Redesigning a nanobody against a bacterial monooxygenase

The target is a bacterial antibiotic biosynthesis monooxygenase. Its site combines helices, a loop and a strand, and the starting nanobody meets it through CDR3, the third of its binding loops. All structures and outcomes here are computed predictions, and real binding may differ.

Target sequence: MDQHTTYLQQLQHNGGPVVLINQFDVAPEDAERFLDASADDAGFMRQQPGCISTQLHRGTAGSSTFVNVAVWESARGLGDAFRSPEFRTRTAQYPDSTVASPHVFEKVAVPGVCVA

Starting nanobody: EVQLVESGGGVVQPGGSLRLSCAASGFTFSRLNMYWYRQAAGIERELIAAINTGGSTIYVDSVKGRFTISRDNSENTMYLQMNSLRAEDTGLYYCARPLIQPADIRNLIGITYSWGQGTLVTVSS

The two are predicted to dock like this:
């Protein structure tokens, strides 16, 4: 995690689109409960203003680490969704072992390789 | 059932000290970051201090050097030592645990908490 930049500062970013990458670490015994909670949460988030896409990834080799990659039109829309009562209600469904590491990115173009 | 019970509030004169406690039950206390918030009349609850599972702390600027947050994992208890109290410290003080824990204790947005009922601190001459 970047020691000089906080998630709160990133949510004040003007412009878009932005990419939220949110890593979750959970206890191995909680992986199925985490998946159930995240599925419900993703259904809600997909309907929020400014959500373009969301995709959860699970670490290979039996890992209980997950990464969600979500594209939002703006940091403002992302912040509004995370402040919503509907999201807050859903957070209670996650196992207590869940640790989240979110960070907000802009895509970077590399000529001949990828576009922004 | 998650329970957080604050105690130690009271009326003190400016310059005085108080020690708040938050007794926790219904979850594995040692695995969670813990937070103190306060709410003065007419404003939203605001973070004042937080402590992670390893004992690292953050403070808002207005309390740095005067308040010390600590935890005792064997007693499932968090503390707030408040020294050099000022009138602007008056308010309800809440302890809180996150529902989804941020790995970086500085990441405060999108956190939903379970809250205690609060303990009242009044600083008056």
């Amino acid at each position: 995690m970047d020691q000089h930049t906080t998630y709160l500062q990133q949510l004040q970013h003007n412009g878009g689109p932005v990419v939220l990458i949110n890593q979750f670490d959970v206890a191995p015994e909680d992986a199925e409960r985490f998946l159930d909670a995240s599925a419900d949460d993703a259904g809600f988030m997909r309907q929020q203003p400014g959500c373009i896409s969301t995709q959860l990834h699970r670490g290979t080799a039996g890992s209980s680490t997950f990464v969600n990659v979500a594209v939002w039109e703006s940091a403002r829309g992302l912040g509004d969704a995370f402040r919503s009562p509907e999201f807050r209600t859903r957070t209670a469904q996650y196992p207590d072992s869940t640790v989240a590491s979110p960070h907000v990115f802009e895509k970077v173009a590399v000529p001949g390789v990828c576009v922004a | 059932e998650v329970q957080l019970v604050e105690s130690g509030g009271g009326v003190v004169q400016p310059g005085g000290s108080l020690r708040l406690s938050c007794a926790a039950s219904g979850f594995t206390f040692s695995r969670l970051n813990m937070y103190w918030y306060r709410q003065a009349a007419g404003i939203e609850r605001e973070l004042i201090a937080a402590i992670n599972t390893g004992g690292s702390t953050i403070y808002v600027d207005s309390v740095k050097g005067r308040f010390t947050i600590s935890r005792d994992n064997s007693e499932n208890t968090m503390y707030l030592q408040m020294n050099s109290l000022r009138a602007e410290d008056t308010g309800l003080y809440y302890c809180a645990r996150p529902l989804i824990q941020p790995a970086d204790i500085r990441n405060l947005i999108g956190i939903t908490y379970s809250w205690g009922q609060g303990t009242l601190v009044t600083v008056s001459s």

Residues are numbered sequentially along each chain, without an antibody scheme. Mutations are always in the nanobody. Each variant is compared with the reference, the best design so far, and its mutations are kept only if it ranks higher.

The first variant is P102V+I109F. Nanobody Pro102 grazes target Val99 and Ala100, while Ile109 lies against target Tyr7, Leu8, Leu11 and Arg83. The pair ranks higher and becomes the reference. Val102 keeps the same light contacts, Phe109 trades target Tyr7 for Gly79, and nanobody Arg97 loses its salt bridge to target Asp96. Valine may suit pairing with the target strand better than proline, but neither mutation is tested alone.

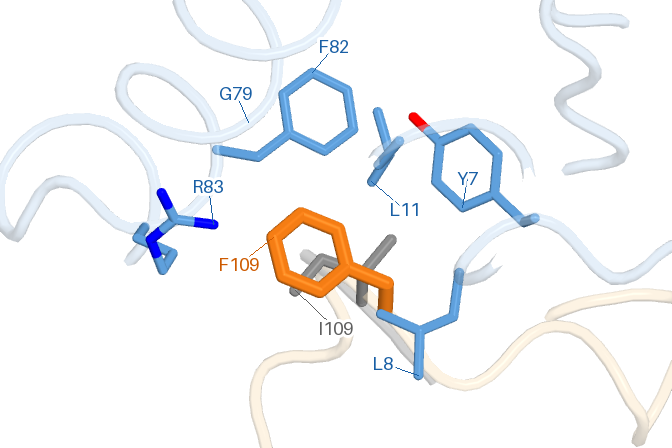
I109F near target Tyr7, Leu11 and Arg83, with the old side chain gray, the new one orange and target residues blue. The close-ups each come from a single predicted structure, whose polar contacts are dashed; the text follows the consensus of the predictions, so the two can differ.

In L99I+D104S, Leu99 starts out brushing target Thr91, and Asp104 rests on target Met1. This variant ranks far lower. It cannot be placed reliably on the target, so no contacts explain the drop.

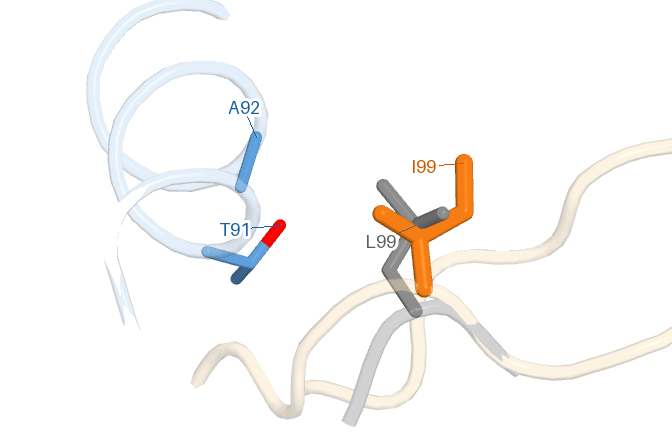
L99I laid onto the earlier pose, beside target Thr91 and Ala92.

D104I+T112A changes the same aspartate along with Thr112, which sits against target Arg88 and Thr91. The result ranks lower. Ile104 finds no lasting partner and Ala112 keeps only Arg88, so lost packing at either position could be responsible.

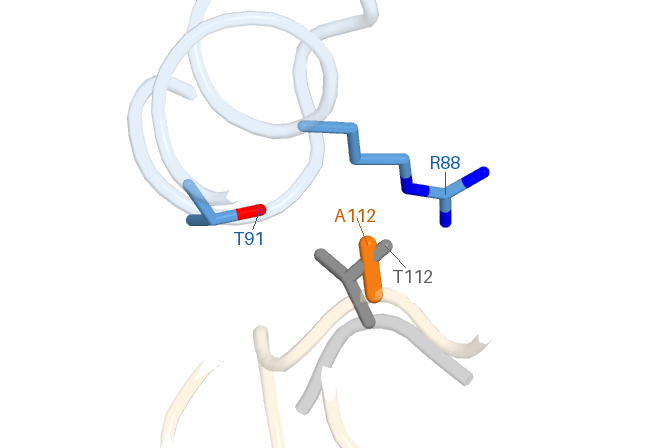
T112A beside target Arg88 and Thr91.

N107D puts a charge on a residue lying against target Tyr7. The ranking hardly moves, and Asn107 stays. Aspartate keeps that contact and adds target Met1, probably tolerated because its shape resembles asparagine's.

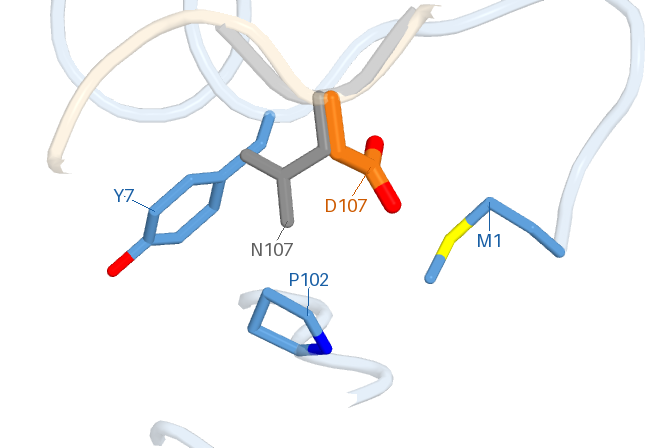
N107D with target Met1, Tyr7 and Pro102.

L32W alters CDR1, where Leu32 has no stable contact with the target. It ranks higher and is carried forward. Trp32 rests on target Asp96, and Phe109 gains contact with target Phe82. The large indole ring likely spans a gap that leucine cannot.

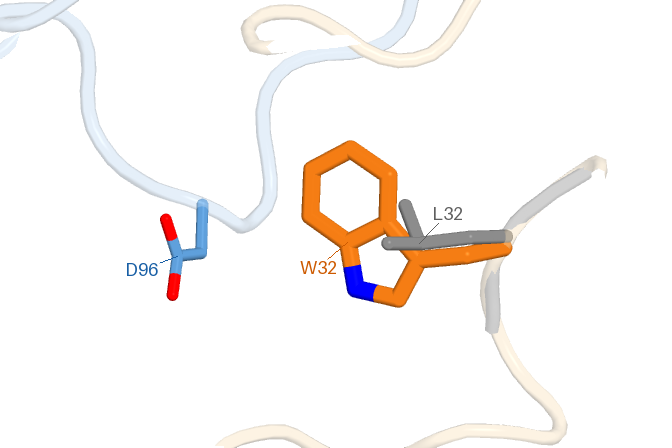
L32W beside target Asp96.

Next comes I100Y+Y113W. Ile100 nestles among target Thr91, Tyr94 and Thr98, and Tyr113 makes a backbone hydrogen bond to target Arg88. The variant ranks far lower. Tyr100 touches target Thr91 and Ala100 but leaves Tyr94 and Thr98, while Trp113 has no steady contact. Either replacement may be too bulky for its place.

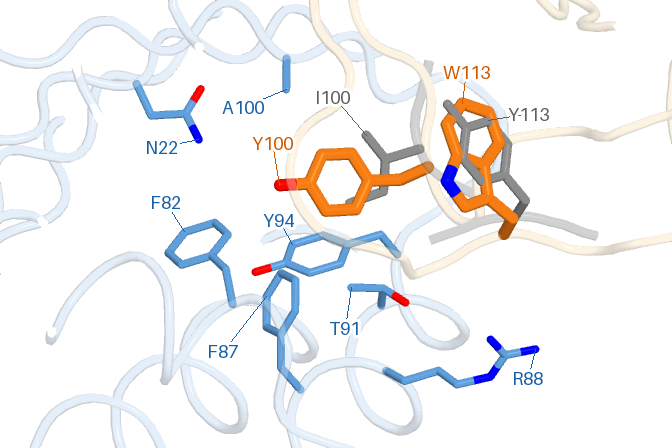
I100Y+Y113W among target Arg88, Thr91, Tyr94 and Ala100.

D104P+F109H replaces Asp104, now only skimming target Met1, and Phe109, which leans on target Tyr7 and Phe82. Together they rank lower. Pro104 settles on Met1 and nanobody Ala103 gains a backbone hydrogen bond to target Ser101, but His109 only grazes target Thr6, Tyr7 and Leu8. A polar ring may be a poor match for this largely hydrophobic patch.

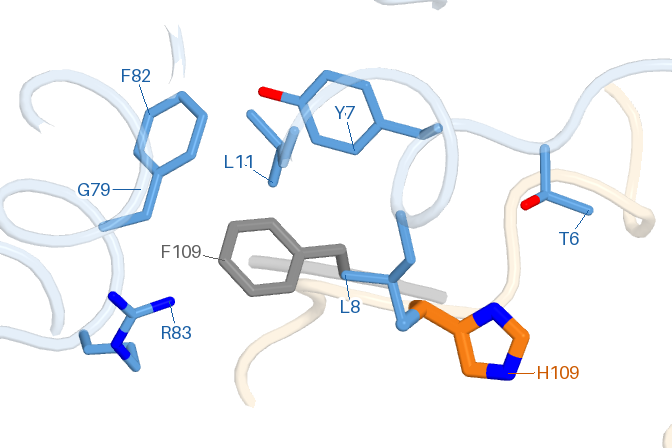
F109H near target Thr6, Tyr7, Leu8 and Phe82.

D104P+G110D pairs the same proline with a change at Gly110, which lightly touches target Phe87. This also ranks lower. Pro104 again meets Met1, and Asp110 skims target Leu8, Phe82 and Arg83. Nanobody Ala103 and Asn107 gain hydrogen bonds to the target strand. A charge near hydrophobic residues may be costly, though the shared proline could account for both drops.

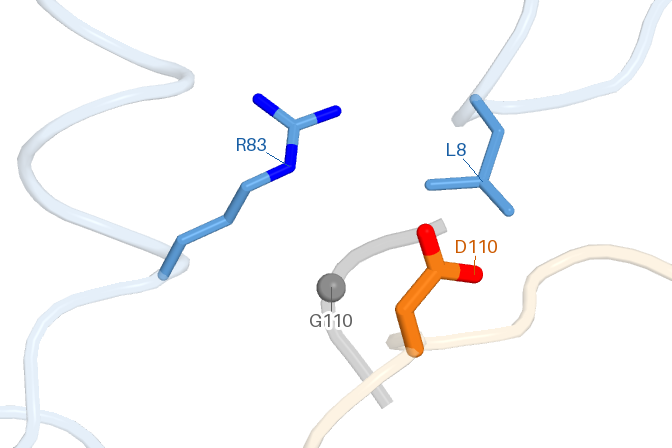
G110D near target Leu8 and Arg83, with the old binder laid onto the new pose.

L108D replaces a leucine resting on target Leu8. It ranks about level with the reference and is not kept. Asp108 merely brushes target Tyr7 and Leu8, suggesting that the leucine's packing contributes little.

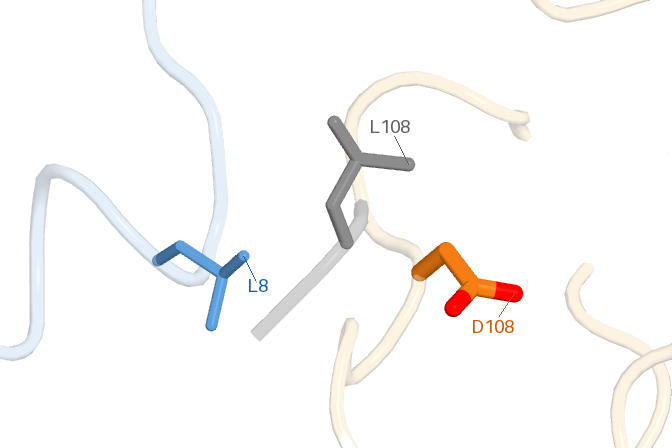
L108D beside target Leu8.

I100P+F109L changes Ile100, against target Thr91, Tyr94 and Thr98, and Phe109, against target Tyr7 and Phe82. The pair ranks far lower, with no dependable pose. Proline might distort the backbone just before CDR3 pairs with the target strand, but the leucine's effect cannot be separated out.

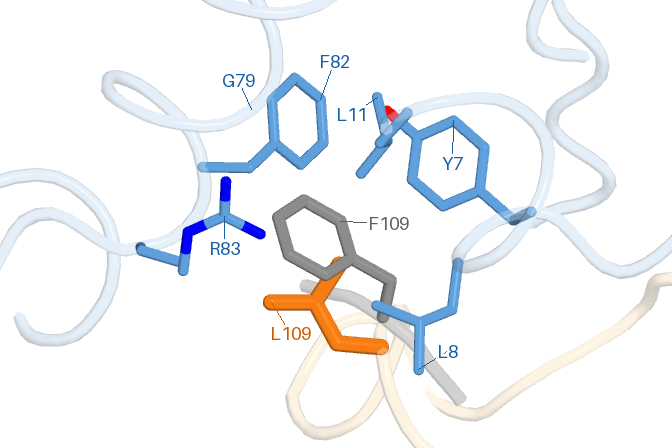
F109L near target Tyr7, Leu11 and Phe82.

W32Y swaps the aromatic ring lying on target Asp96. Tyrosine ranks lower. It scarcely reaches the aspartate, supporting the idea that tryptophan's broader surface matters.

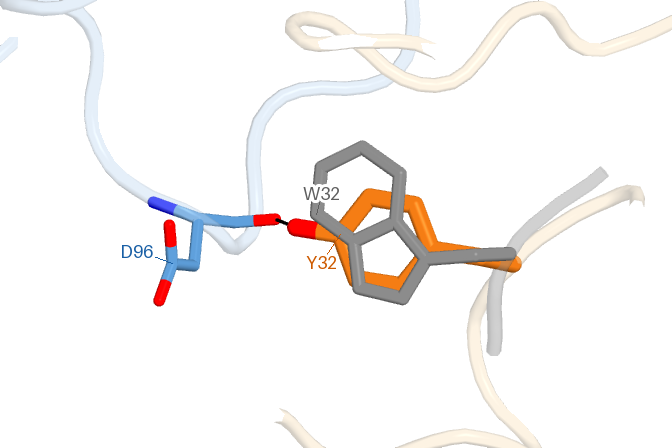
W32Y beside target Asp96.

R106S removes an arginine that lies against target Gln3 and hydrogen-bonds to its backbone. The rank is essentially unchanged, and Arg106 remains. Ser106 only grazes target Thr6, so that hydrogen bond appears dispensable.

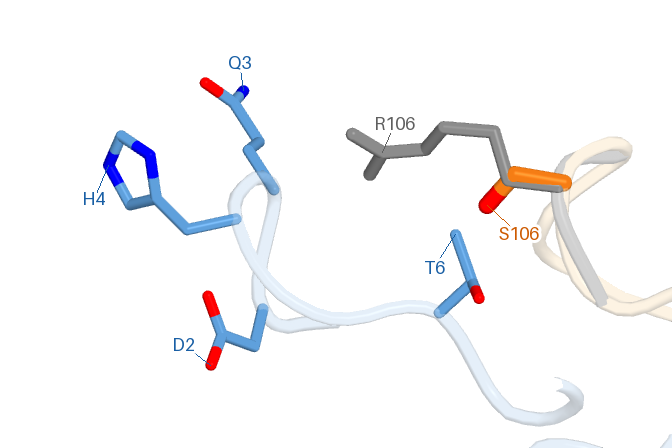
R106S near target Gln3 and Thr6.

In L99W+F109T, the outgoing Leu99 contacts target Arg88 and Thr91, and Phe109 contacts target Tyr7 and Phe82. The variant ranks about the same and is set aside. Trp99 meets target Ala92, Thr109 meets target Leu11 and Arg83, and Thr112 gains a hydrogen bond to the backbone of target Arg88. The new contacts may offset those lost.

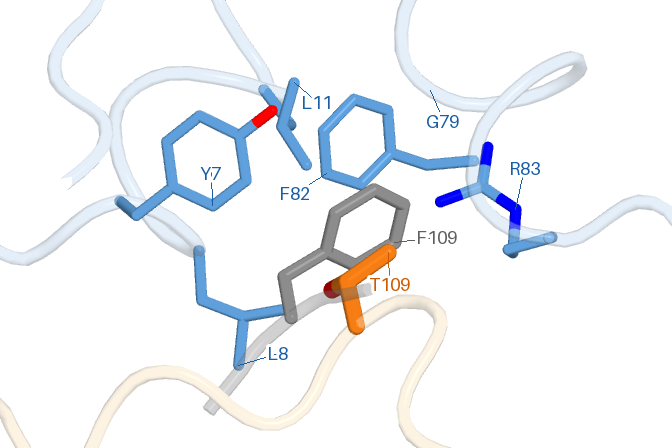
F109T near target Tyr7, Leu11, Phe82 and Arg83.

N52D+F109I combines a change at Asn52, a CDR2 residue with no stable target contact, with another replacement of the ring on target Tyr7 and Phe82. It ranks higher and becomes the reference. Asp52 has no steady partner either, but Ile109 keeps both aromatic neighbours and adds target Pro102, His103 and Val104. Nanobody Asn107 gains a hydrogen bond to the backbone of target Pro102, and Thr112 reaches target Phe87. Isoleucine, now seated differently than at the start, plausibly fits better between helices and strand, although Asp52 may contribute indirectly.

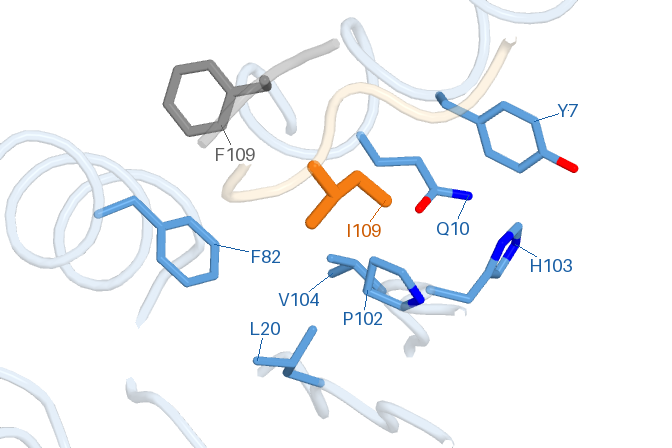
F109I among target Tyr7, Phe82, Pro102, His103 and Val104.

I100G+Y113R revisits the isoleucine on target Thr91, Tyr94 and Thr98 and the tyrosine whose backbone bonds to target Arg88. It ranks far lower, and its placement is uncertain. Glycine removes the packing side chain and loosens the loop, a likely cause, though Arg113 may share the blame.

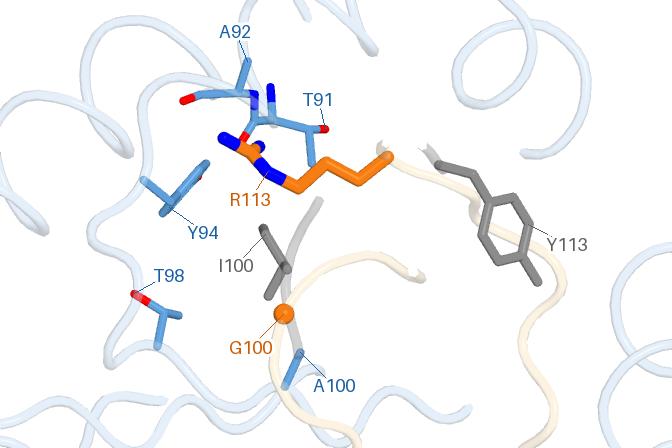
I100G+Y113R laid onto the earlier pose, near target Thr91, Tyr94 and Thr98.

W32N+I58H changes Trp32, on target Asp96, and CDR2's Ile58, which has no lasting target contact. This variant ranks far lower. Neither new residue holds a contact, and the nanobody shifts. Its Asp104 and Arg106 engage the target's N-terminus, while Leu99 leaves target Arg88 and Thr91 and Asn107 loses its bond to target Pro102. Losing tryptophan fits the earlier results at position 32, but His58 is not tested separately.

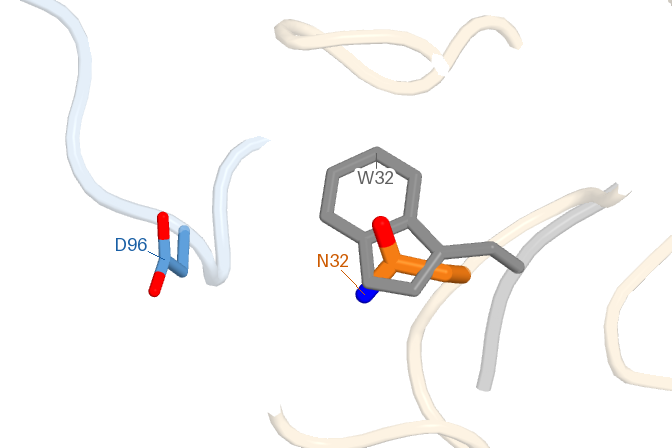
W32N beside target Asp96.

R106L+T112F replaces Arg106, now just brushing target Gln3, His4 and Tyr7, and Thr112, set against target Phe87 and Arg88. The combination ranks lower. Leu106 skims target Thr6 and Phe112 adds target Arg83, but Leu99 loses target Thr91 and Ala92, and Ile109 loses target His103. The larger ring may push its neighbours out of place.

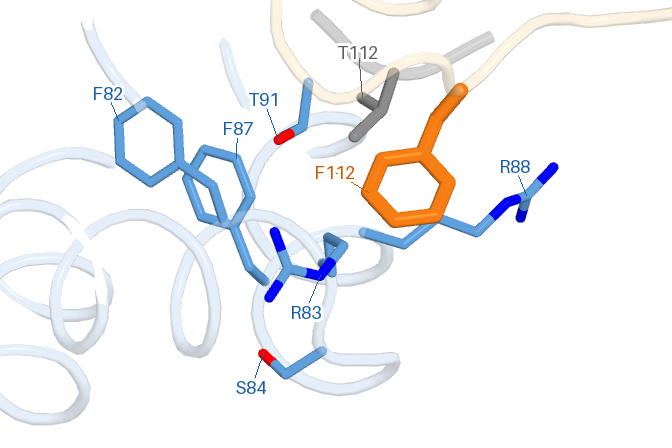
T112F near target Arg83, Phe87 and Arg88.

The best design overall is the N52D+F109I variant, which ranks far higher than the start and has a confidently predicted interface. With position 109 back to isoleucine, its net mutations are L32W+N52D+P102V.

Final nanobody: EVQLVESGGGVVQPGGSLRLSCAASGFTFSRWNMYWYRQAAGIERELIAAIDTGGSTIYVDSVKGRFTISRDNSENTMYLQMNSLRAEDTGLYYCARPLIQVADIRNLIGITYSWGQGTLVTVSS

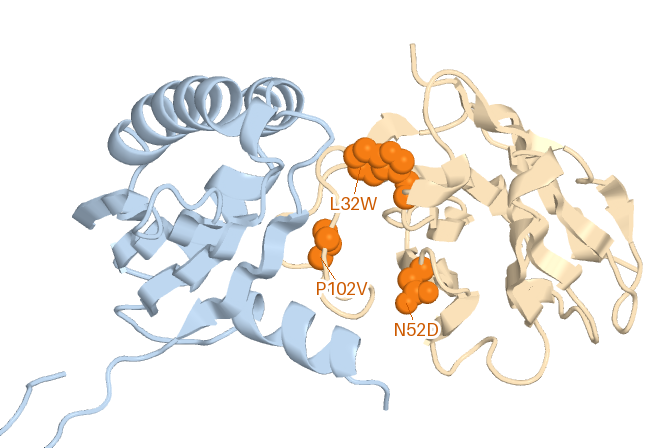
The final complex, with the target pale blue, the nanobody pale orange and side chains that differ from the start as orange spheres.

The predictions favor an interface carried by CDR3 and supported by tryptophan at CDR1 position 32, against target Asp96. Nanobody Gln101 and Ala103 pair backbone to backbone with target Ala100, and Asn107 bonds further along that strand. Hydrophobic side chains flank this pairing: Ile100 on target Thr91, Tyr94 and Thr98, and Ile109 between target Tyr7, Phe82 and the strand, with position 109 apparently the more forgiving. Nanobody Leu99, a compact Thr112 and the backbone of Tyr113 cover the helix around target Arg88. Val102 and Asp52 belong to the favored nanobody, though their individual worth is unknown, and positions 106 to 108 each tolerate a polar replacement.

The predictions disfavor smaller side chains at nanobody position 32. On the evidence of paired mutations only, they also argue against replacing Ile100, Tyr113 or Asp104, shrinking or enlarging Thr112, and placing histidine at 109 or aspartate at 110.